# Designing an antibody against dihydrofolate reductase

The target is bacterial dihydrofolate reductase: MRISTIAAVASNGVIGKDNGLVWSLPTDMRFFMETTAGHVVITGRKNYESIPEKYRPLKGRTNIVITRNRDYRAEGAIVVHDLRDALDKAHAMGETECFIIGGGQIYRHALVGNMVDTQYITHVDASPEGDAYYPENAWSNWSEEQLQSHDADEKHDHAYVIKRYERPSS

The starting antibody Fv, each chain numbered sequentially: VH: EVQLVQSGAEVKKPGESLKISCKGSGYTFTEYFIHWVRQAPGQRLEWMGSINTNTGNPAYNQKFKDRFVFSLDTSVSTAYLQISSLKAEDTAVYYCARLRYFYLEYWGQGTTVTVSS VL: DIQMTQSPSSVSASVGDRVTITCSASQGILSNLNWYQQKPGKAPKLLIYHASKLQSGVPSRFSGSGSGTDFTLTISSLQPEDFATYYCQYSLSKPYTFGGGTKLEIK

A model of the two together, with the target as the first chain:
């Protein structure tokens, strides 16, 4: 099973503030939805709860929520208690590529643990204030491919470039 | 305090080898890659490549894929740059640096290498 | 690869002067540009990241601007400690490329 991250990351590493997004990028959101469609998505509880309730669970995807709260319930989602359990469930379902969609602690666990094969990173051309961060150096030494770019416009707060990073072959 | 401390200056002859050390302190060494940058006398800075301090995986700028080897000893929080078959054109200052996202935030003091023909 | 061209290659100025240094990219790079200061015999020091963001501990007399292909570093009132060489650097894609440098000398 391929283990992938997908994130929109500012130039200073910010991915969020106050349990929400720090920008509006509709075409990047479409990239996220299309790329993860039909796959298992894995998220921490706080990141899951940052999605508006009417859009939870994300349609067309198996949603796995990680929390230490054993009483936590998420209608239509699978609740697990650590990242290894989430990955094991995705594998047991016959998943070929699962997506880690946040938040910052889950990204860090997966990347520091050397578990990730692919990173889909939207490099947002901004340096906003924030309180949630993508891990530093996460894509250093990884091979890279540019997938898209988009200028800022009346619907997009910032320009961005989407890259796919692949784990270096030894 | 984050610090990168490099080994001292070296004077070598063509055909010899050397190994530069870069010791990191004030942070968890295996959480941040070490990057190597060269500056020949009077020349611009050149990015040579980097090493993943958790896995030991190096990545080289294509210009530096030969004769230059990055390595680690994580037990002493140290990265190494080894240069073999030294040439006069290898005369330069060699820096190690720690990257934060897309900028080289912390630098070693540099190691001056002189290769006399 | 992205080529970075700095101008001027050197500039002479007096303490108190306003100094502007330019950097041009061979193609559009959005705001993915950093500025470094290097004093003789010293390692480079990060001044500005993401074209205009001041690194912690850098004096407010330094500022950066630009996007796309054309960027400037400005020192609003030159101080004695500002005589150094300044480098721009493209930061988004490998290989990371530096400009040729601009040497700022005392007049």
């Amino acid at each position: 099973m391929r283990i992938s991250t997908i994130a929109a990351v500012a130039s200073n590493g910010v991915i969020g503030k106050d349990n929400g997004l720090v920008w509006s990028l509709p075409t990047d959101m479409r990239f996220f939805m299309e790329t993860t469609a039909g796959h298992v998505v894995i998220t921490g509880r706080k990141n899951y709860e940052s999605i508006p309730e009417k859009y939870r669970p994300l349609k067309g995807r198996t949603n796995i929520v990680i929390t230490r709260n054993r009483d936590y319930r998420a209608e239509g989602a699978i609740v697990v208690h650590d990242l290894r359990d989430a990955l094991d469930k995705a594998h047991a379902m016959g998943e070929t590529e699962c997506f880690i969609i946040g938040g910052g602690q889950i990204y860090r666990h997966a990347l520091v643990g050397n578990m990730v094969d692919t990173q889909y990173i939207t490099h947002v051309d901004a340096s906003p204030e924030g309180d949630a961060y993508y891990p530093e150096n996460a894509w250093s030494n990884w091979s890279e491919e540019q997938l898209q770019s988009h200028d800022a416009d009346e619907k997009h707060d910032h320009a961005y470039v989407i890259k796919r990073y692949e784990r270096p072959s030894s | 305090e984050v610090q990168l401390v490099q080994s001292g200056a070296e004077v070598k002859k063509p055909g010899e080898s050397l190994k530069i050390s870069c010791k990191g302190s004030g942070y968890t060494f295996t959480e941040y890659f070490i990057h190597w940058v060269r500056q020949a006398p009077g020349q611009r800075l050149e990015w040579m490549g980097s090493i993943n301090t958790n896995t030991g995986n190096p990545a080289y700028n294509q210009k530096f894929k030969d004769r230059f080897v990055f390595s680690l000893d994580t037990s002493v929080s140290t990265a190494y740059l080894q240069i073999s078959s030294l040439k006069a054109e290898d005369t330069a200052v060699y820096y190690c640096a720690r990257l934060r996202y897309f900028y080289l935030e912390y630098w070693g003091q540099g190691t001056t290498v002189t290769v006399s023909s | 690869d992205i080529q970075m061209t700095q101008s001027p290659s050197s500039v002479s100025a007096s303490v108190g002067d306003r100094v502007t240094i330019t950097c041009s990219a061979s193609q559009g790079i959005l705001s993915n540009l950093n500025w470094y200061q290097q004093k003789p015999g010293k390692a480079p020091k990060l001044l500005i990241y993401h074209a205009s963001k001041l690194q912690s501990g850098v004096p407010s007399r330094f500022s950066g601007s630009g996007s796309g292909t054309d960027f400037t570093l400005t020192i609003s009132s030159l101080q004695p400690e500002d005589f150094a060489t300044y480098y721009c650097q493209y930061s988004l894609s490998k290989p990371y490329t530096f400009g040729g440098g601009t040497k700022l000398e005392i007049k």

All complexes here are modeled, so every structure and binding outcome is a prediction, not a measurement.

## 1. Heavy-chain Y101->L + light-chain H50->L

Y101, in CDR-H3, lies against the target's N12, G13, E136 and W139, while H50, in CDR-L2, hydrogen-bonds to its S11, D125 and S127. Can leucines do their jobs?

Predicted affinity falls, and the mutant cannot be placed reliably. Leucine offers neither a ring nor side-chain hydrogen bonds, probably a problem at one or both sites.

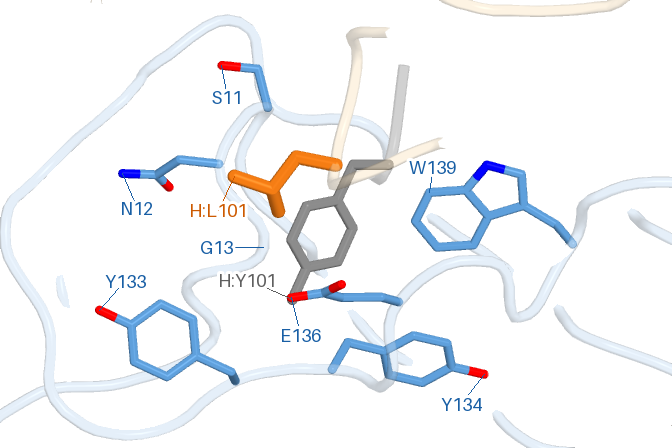
Heavy-chain Y101->L overlaid on the earlier pose near N12, E136 and W139, with the old side chain gray, the new orange and target residues blue. Only one of the repeated predictions is pictured each time, with dashes for its possible hydrogen bonds; a bond that most other predictions lack is treated as absent in the text.

## 2. Heavy-chain F33->T + Y101->W

F33, in CDR-H1, rests on the target's N137, S140 and N141. What if it shrinks while the Y101 ring grows?

Predicted affinity rises sharply, making this the best design so far. T33 hydrogen-bonds to target S140. W101 extends its packing to target Y134 and P135 and hydrogen-bonds to E136 and the N12 backbone. A polar group and a broader ring may both contribute.

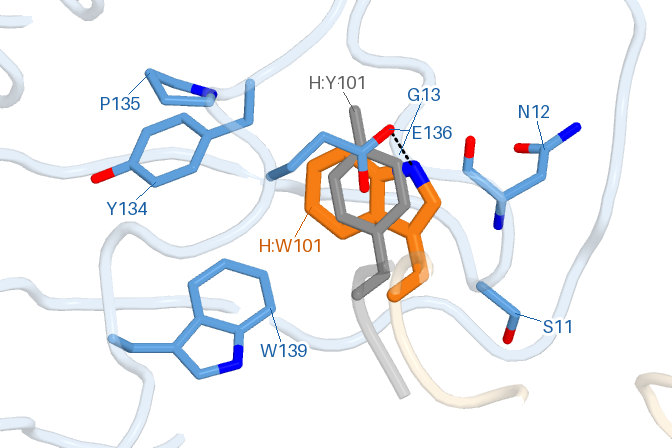
Heavy-chain Y101->W among target N12, Y134, P135, E136 and W139.

## 3. Heavy-chain N54->Y + F102->V

N54, in CDR-H2, hydrogen-bonds to target N114, and F102, in CDR-H3, contacts target W139. Does adding one ring offset removing another?

The mutant is a much poorer predicted binder. Y54 trades the hydrogen bond for contact with target V112, while V102 only grazes target S11. Losing the aromatic pairing with W139 is a plausible cause.

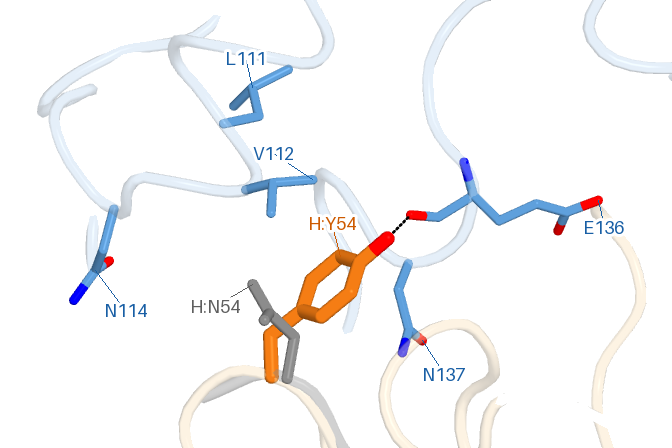
Heavy-chain N54->Y near target L111, V112 and N114.

## 4. Heavy-chain T53->V + R100->K

T53, in CDR-H2, brushes target N137, and R100, in CDR-H3, forms a salt bridge with target E136. Are similar side chains interchangeable here?

The result is a predicted loss. V53 makes no lasting contact, and K100 touches E136 without the salt bridge. Arginine's broad charged tip may reach the carboxylate better.

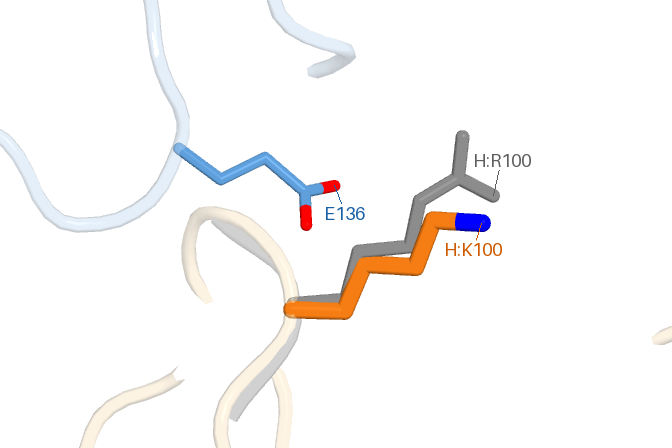
Heavy-chain R100->K beside target E136.

## 5. Light-chain N32->M

N32, in CDR-L1, sits just within reach of the target's S11 and D125. What does a longer, nonpolar side chain do?

Predicted affinity increases, and M32 is kept. It settles against S11, probably filling space that asparagine left open. Heavy-chain T33 also gains hydrogen bonds to target N137.

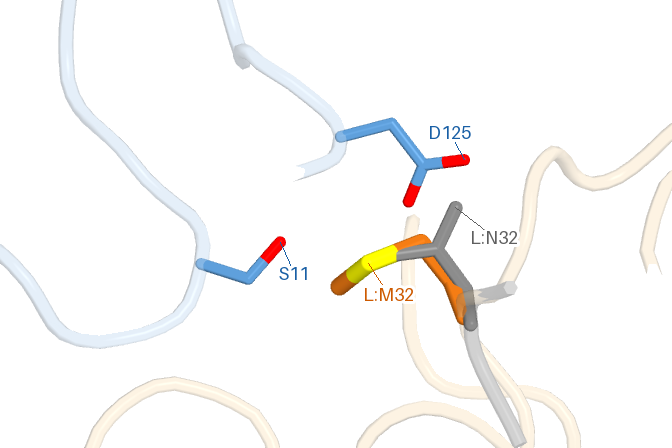
Light-chain N32->M near target S11 and D125.

## 6. Heavy-chain N57->D + light-chain S93->L

N57, in CDR-H2, touches target P168 and makes a backbone hydrogen bond with target N141. S93, in CDR-L3, skims target E144 and K163. How do an acid and a leucine fare?

They bring a large predicted loss. D57 keeps the old contacts and L93 leans on K163, although heavy-chain W101 loses its backbone bond to target E136. These modest changes do not explain the size of the drop.

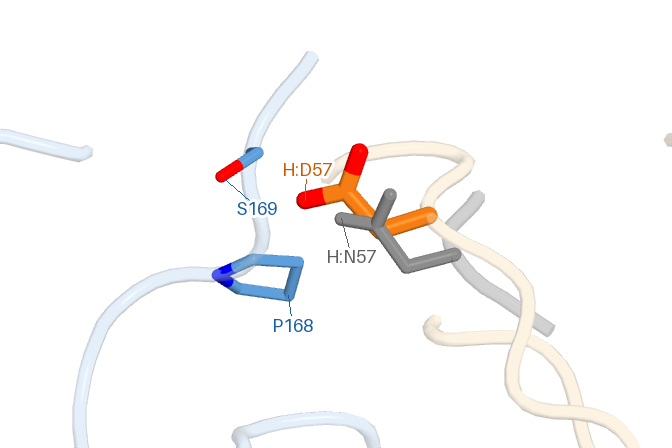
Heavy-chain N57->D near target P168 and S169.

## 7. Heavy-chain T33->D + T53->H + A59->R + light-chain M32->A

T33 hydrogen-bonds to the target's N137 and S140, and T53 to N137. A59, in CDR-H2, touches target N141, and M32 touches target S11. What happens when all are replaced?

Predicted affinity decreases steeply. R59 gains a bond to the target's W142 backbone, but D33 and H53 lack the bonds to N137, and A32 leaves the target. The lost bonds and methionine packing probably outweigh the addition.

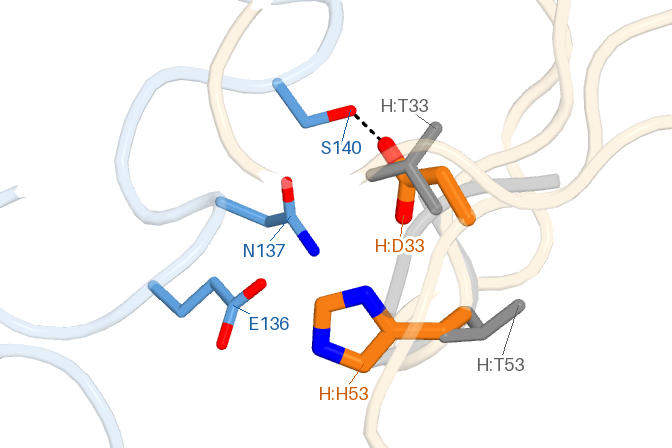
Heavy-chain T33->D + T53->H by target N137 and S140.

## 8. Heavy-chain L99->H + R100->E

L99, in CDR-H3, lightly touches the target's E136 and S140, while R100 pairs with E136. Does the sign of that charge matter?

The pair is predicted to be very harmful. H99 makes no stable contact, and E100 puts a negative charge beside E136, likely turning attraction into repulsion.

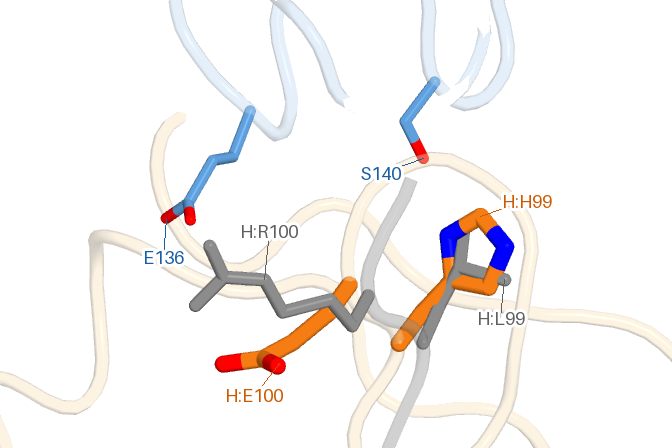
Heavy-chain L99->H + R100->E near target E136 and S140.

## 9. Heavy-chain N54->F + L99->E + light-chain K94->H + Y96->W

N54 now only skirts the target's L111, V112, N114 and N137, and L99 remains marginal. In CDR-L3, K94 bonds to the target's W142 backbone, while Y96 has no steady partner. What comes of changing these positions?

The mutant is a better predicted binder, and all four mutations carry forward. F54 rests on V112, H94 grazes target N141, and E99 and W96 stay off the target. Hydrophobic contact at V112 may help, but Y54 made it too in mutant 3, and no mutation is isolated here.

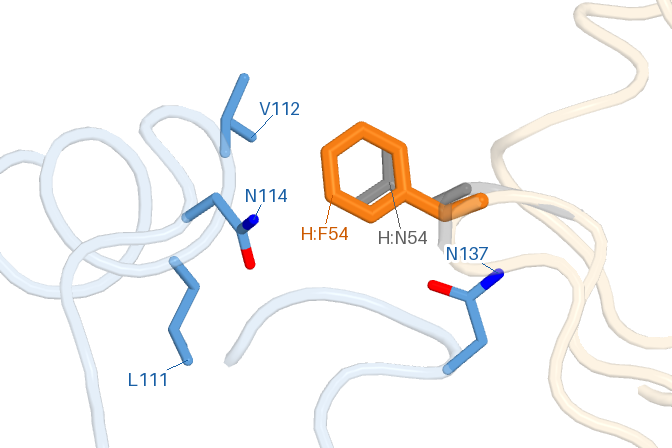
Heavy-chain N54->F near target L111, V112 and N114.

## 10. Heavy-chain E31->Y + T33->Y + A59->L + light-chain L92->Q

E31, in CDR-H1, brushes the target's R108, E136 and N137. T33 bonds to target S140, A59 touches target N141, and L92, in CDR-L3, makes a backbone bond with target K163. Is there room for these replacements?

Predicted affinity falls sharply, with no dependable pose. Crowding along the target's N137–N141 loop is possible, though the cause is unresolved.

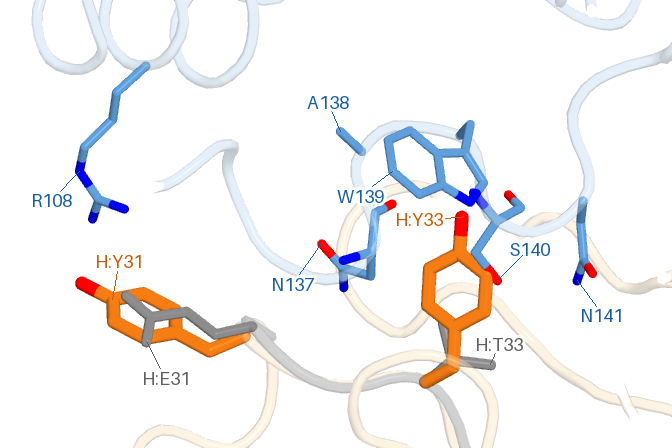
Heavy-chain E31->Y + T33->Y overlaid on the earlier pose near target R108, N137 and S140.

## 11. Heavy-chain F102->D + light-chain S93->R

F102 lies against the target's H123 and W139, and S93 is close to its E144 and K163. Do charges suit these sites?

The predicted loss is large, and the complex is uncertain. Aspartate cannot replace aromatic packing, and arginine may repel K163 despite the nearby E144.

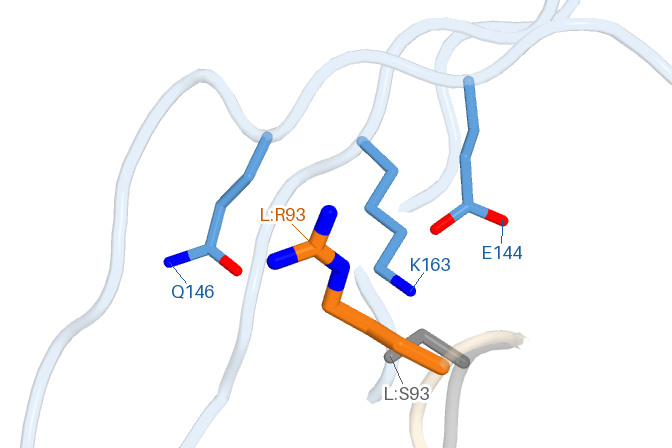
Light-chain S93->R overlaid on the earlier pose by target E144, Q146 and K163.

## 12. Light-chain K53->L + L92->F

K53, in CDR-L2, just reaches target S127, and L92 holds target K163 through a backbone bond. What does more hydrophobic surface bring?

It brings a predicted gain, and both mutations join the best design so far. L53 remains peripheral, while F92 covers the target's H123, V161 and K163. Light-chain H50 and S93 gain hydrogen bonds to S127 and K163, respectively. The ring's fit on these strands is the likelier contributor.

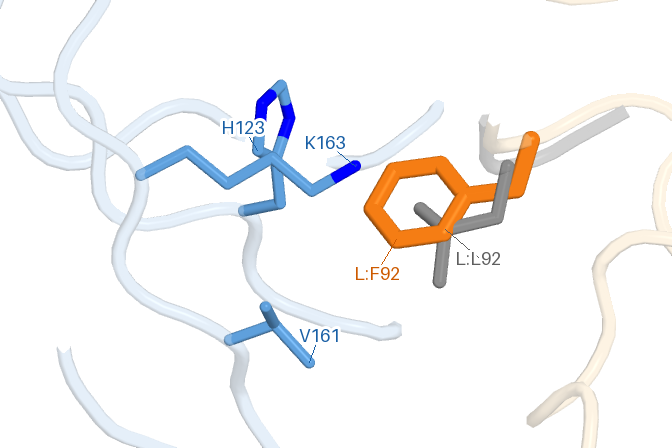
Light-chain L92->F with target H123, V161 and K163.

## 13. Light-chain L30->I + M32->R

In CDR-L1, L30 rests on target D125, and M32 now only grazes target S11. How does this loop take a branched residue and a positive charge?

Predicted affinity decreases greatly. I30 adds contact with target A159 and R32 bonds to S11, but light-chain S31 loses its backbone bond to D125 and H50 its bond to target S127. The new side chains may unsettle their neighbors.

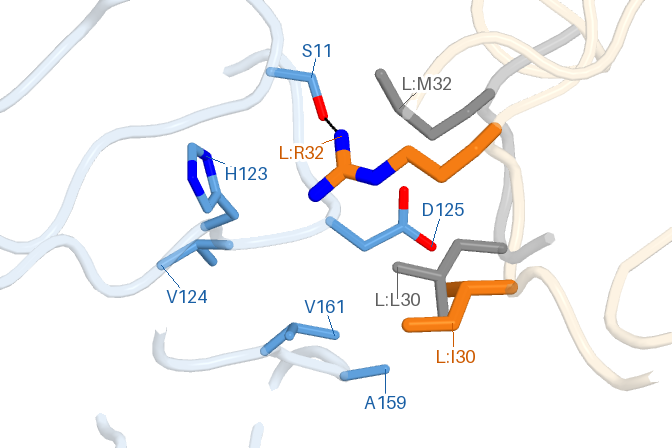
Light-chain L30->I + M32->R near target S11, D125 and A159.

## 14. Heavy-chain T33->D + E99->Q

T33 bonds to target S140, which E99 scarcely reaches. What if the negative charge moves from position 99 to 33?

The move is predicted to be harmless but no improvement, so T33 and E99 stay. D33 bonds to the target's N137 and S140, while Q99 makes no lasting contact. Aspartate can apparently fill threonine's role, suggesting it was not the sole problem in mutant 7.

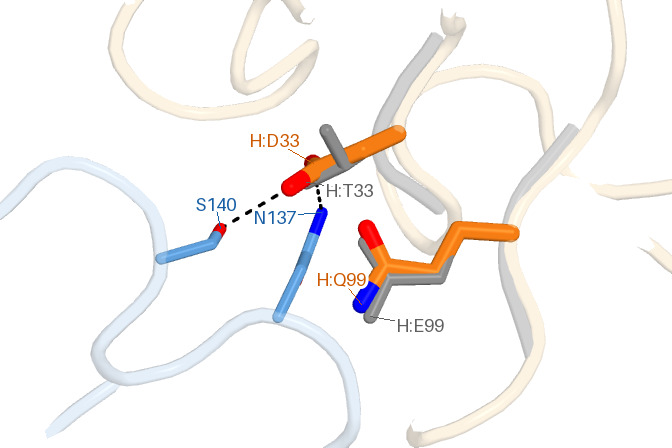
Heavy-chain T33->D + E99->Q near target N137 and S140.

## 15. Heavy-chain T33->E + W101->D + F102->I + light-chain F92->K

T33 bonds to target S140, W101 spans the target's N12 and Y134–W139 loops, F102 touches W139, and F92 covers target H123, V161 and K163. Can charged and aliphatic residues take over?

This is a far poorer predicted binder, without a trustworthy pose. Removing the rings probably strips away core packing, while D101 and K92 may face like charges at target E136 and K163.

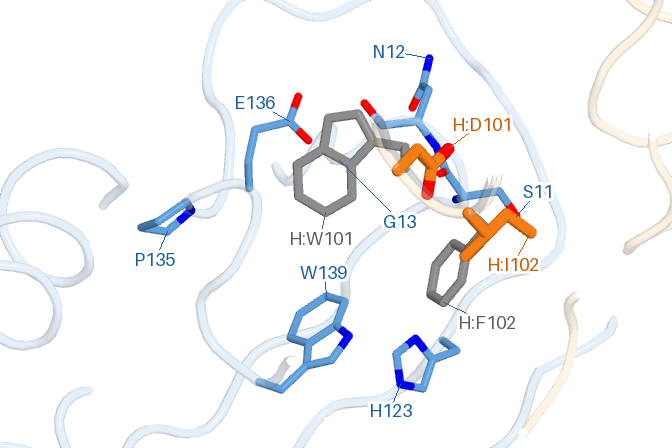
Heavy-chain W101->D + F102->I overlaid on the earlier pose near target N12, E136 and W139.

## 16. Light-chain L30->Y + F92->Y

L30 touches target D125, and F92 lies across target H123, V161 and K163. How do tyrosines compare?

Predicted affinity falls a long way. Y30 adds contacts with target A159 and V161, and Y92 keeps the old partners, but light-chain S93 loses its bond to K163. The rings may compete for space near V161, though the contacts leave so large a drop unexplained.

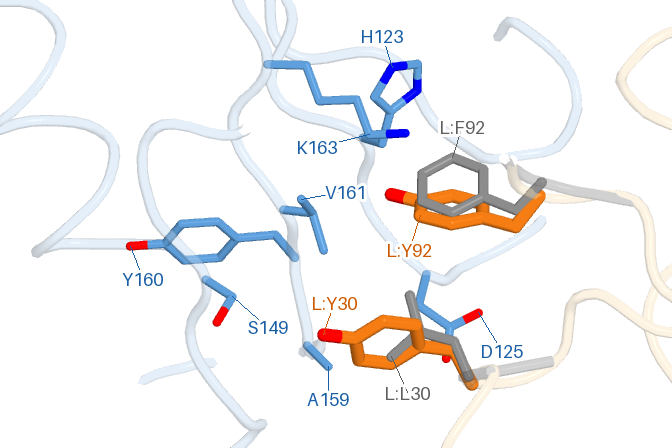
Light-chain L30->Y + F92->Y around target D125, A159, V161 and K163.

## What this target wants from a binder

The best design overall is mutant 12, a far better predicted binder than the start. It carries heavy-chain F33->T + N54->F + L99->E + Y101->W and light-chain N32->M + K53->L + L92->F + K94->H + Y96->W.

Its sequence is: VH: EVQLVQSGAEVKKPGESLKISCKGSGYTFTEYTIHWVRQAPGQRLEWMGSINTFTGNPAYNQKFKDRFVFSLDTSVSTAYLQISSLKAEDTAVYYCARERWFYLEYWGQGTTVTVSS VL: DIQMTQSPSSVSASVGDRVTITCSASQGILSMLNWYQQKPGKAPKLLIYHASLLQSGVPSRFSGSGSGTDFTLTISSLQPEDFATYYCQYSFSHPWTFGGGTKLEIK

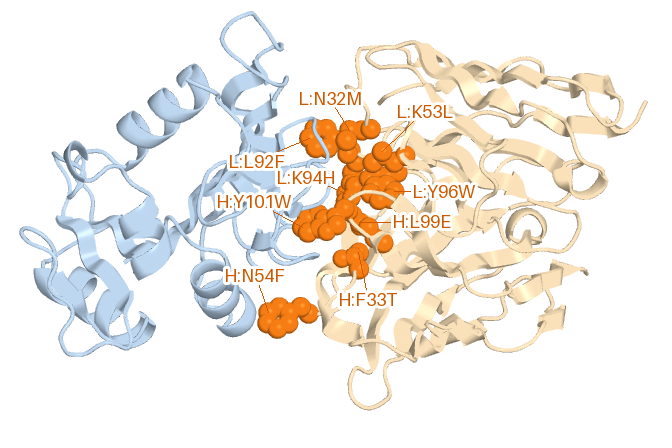
The final complex, with the target pale blue, the binder pale orange and side chains that differ from the start as orange spheres.

In the heavy chain, the predictions favor tryptophan at 101 between the target's N12 and Y134–W139 loops, phenylalanine at 102 against W139, and arginine at 100 opposite E136. Position 33 suits a small hydrogen-bonding residue facing target S140, with heavy-chain S50, N52 and N57 holding the same loop. Phenylalanine at 54 fits against target V112.

In the light chain, they favor phenylalanine at 92 over the target's H123, V161 and K163, and methionine at 32 near its S11. Light-chain S31, H50 and S93 supply hydrogen bonds to target D125, S127 and K163, respectively.

The predictions disfavor removing the central rings, placing acids beside target E136, and replacing light-chain L30 or enlarging S93, although these lessons come from combined mutations. Extra contacts alone promise little, especially when neighboring hydrogen bonds are lost.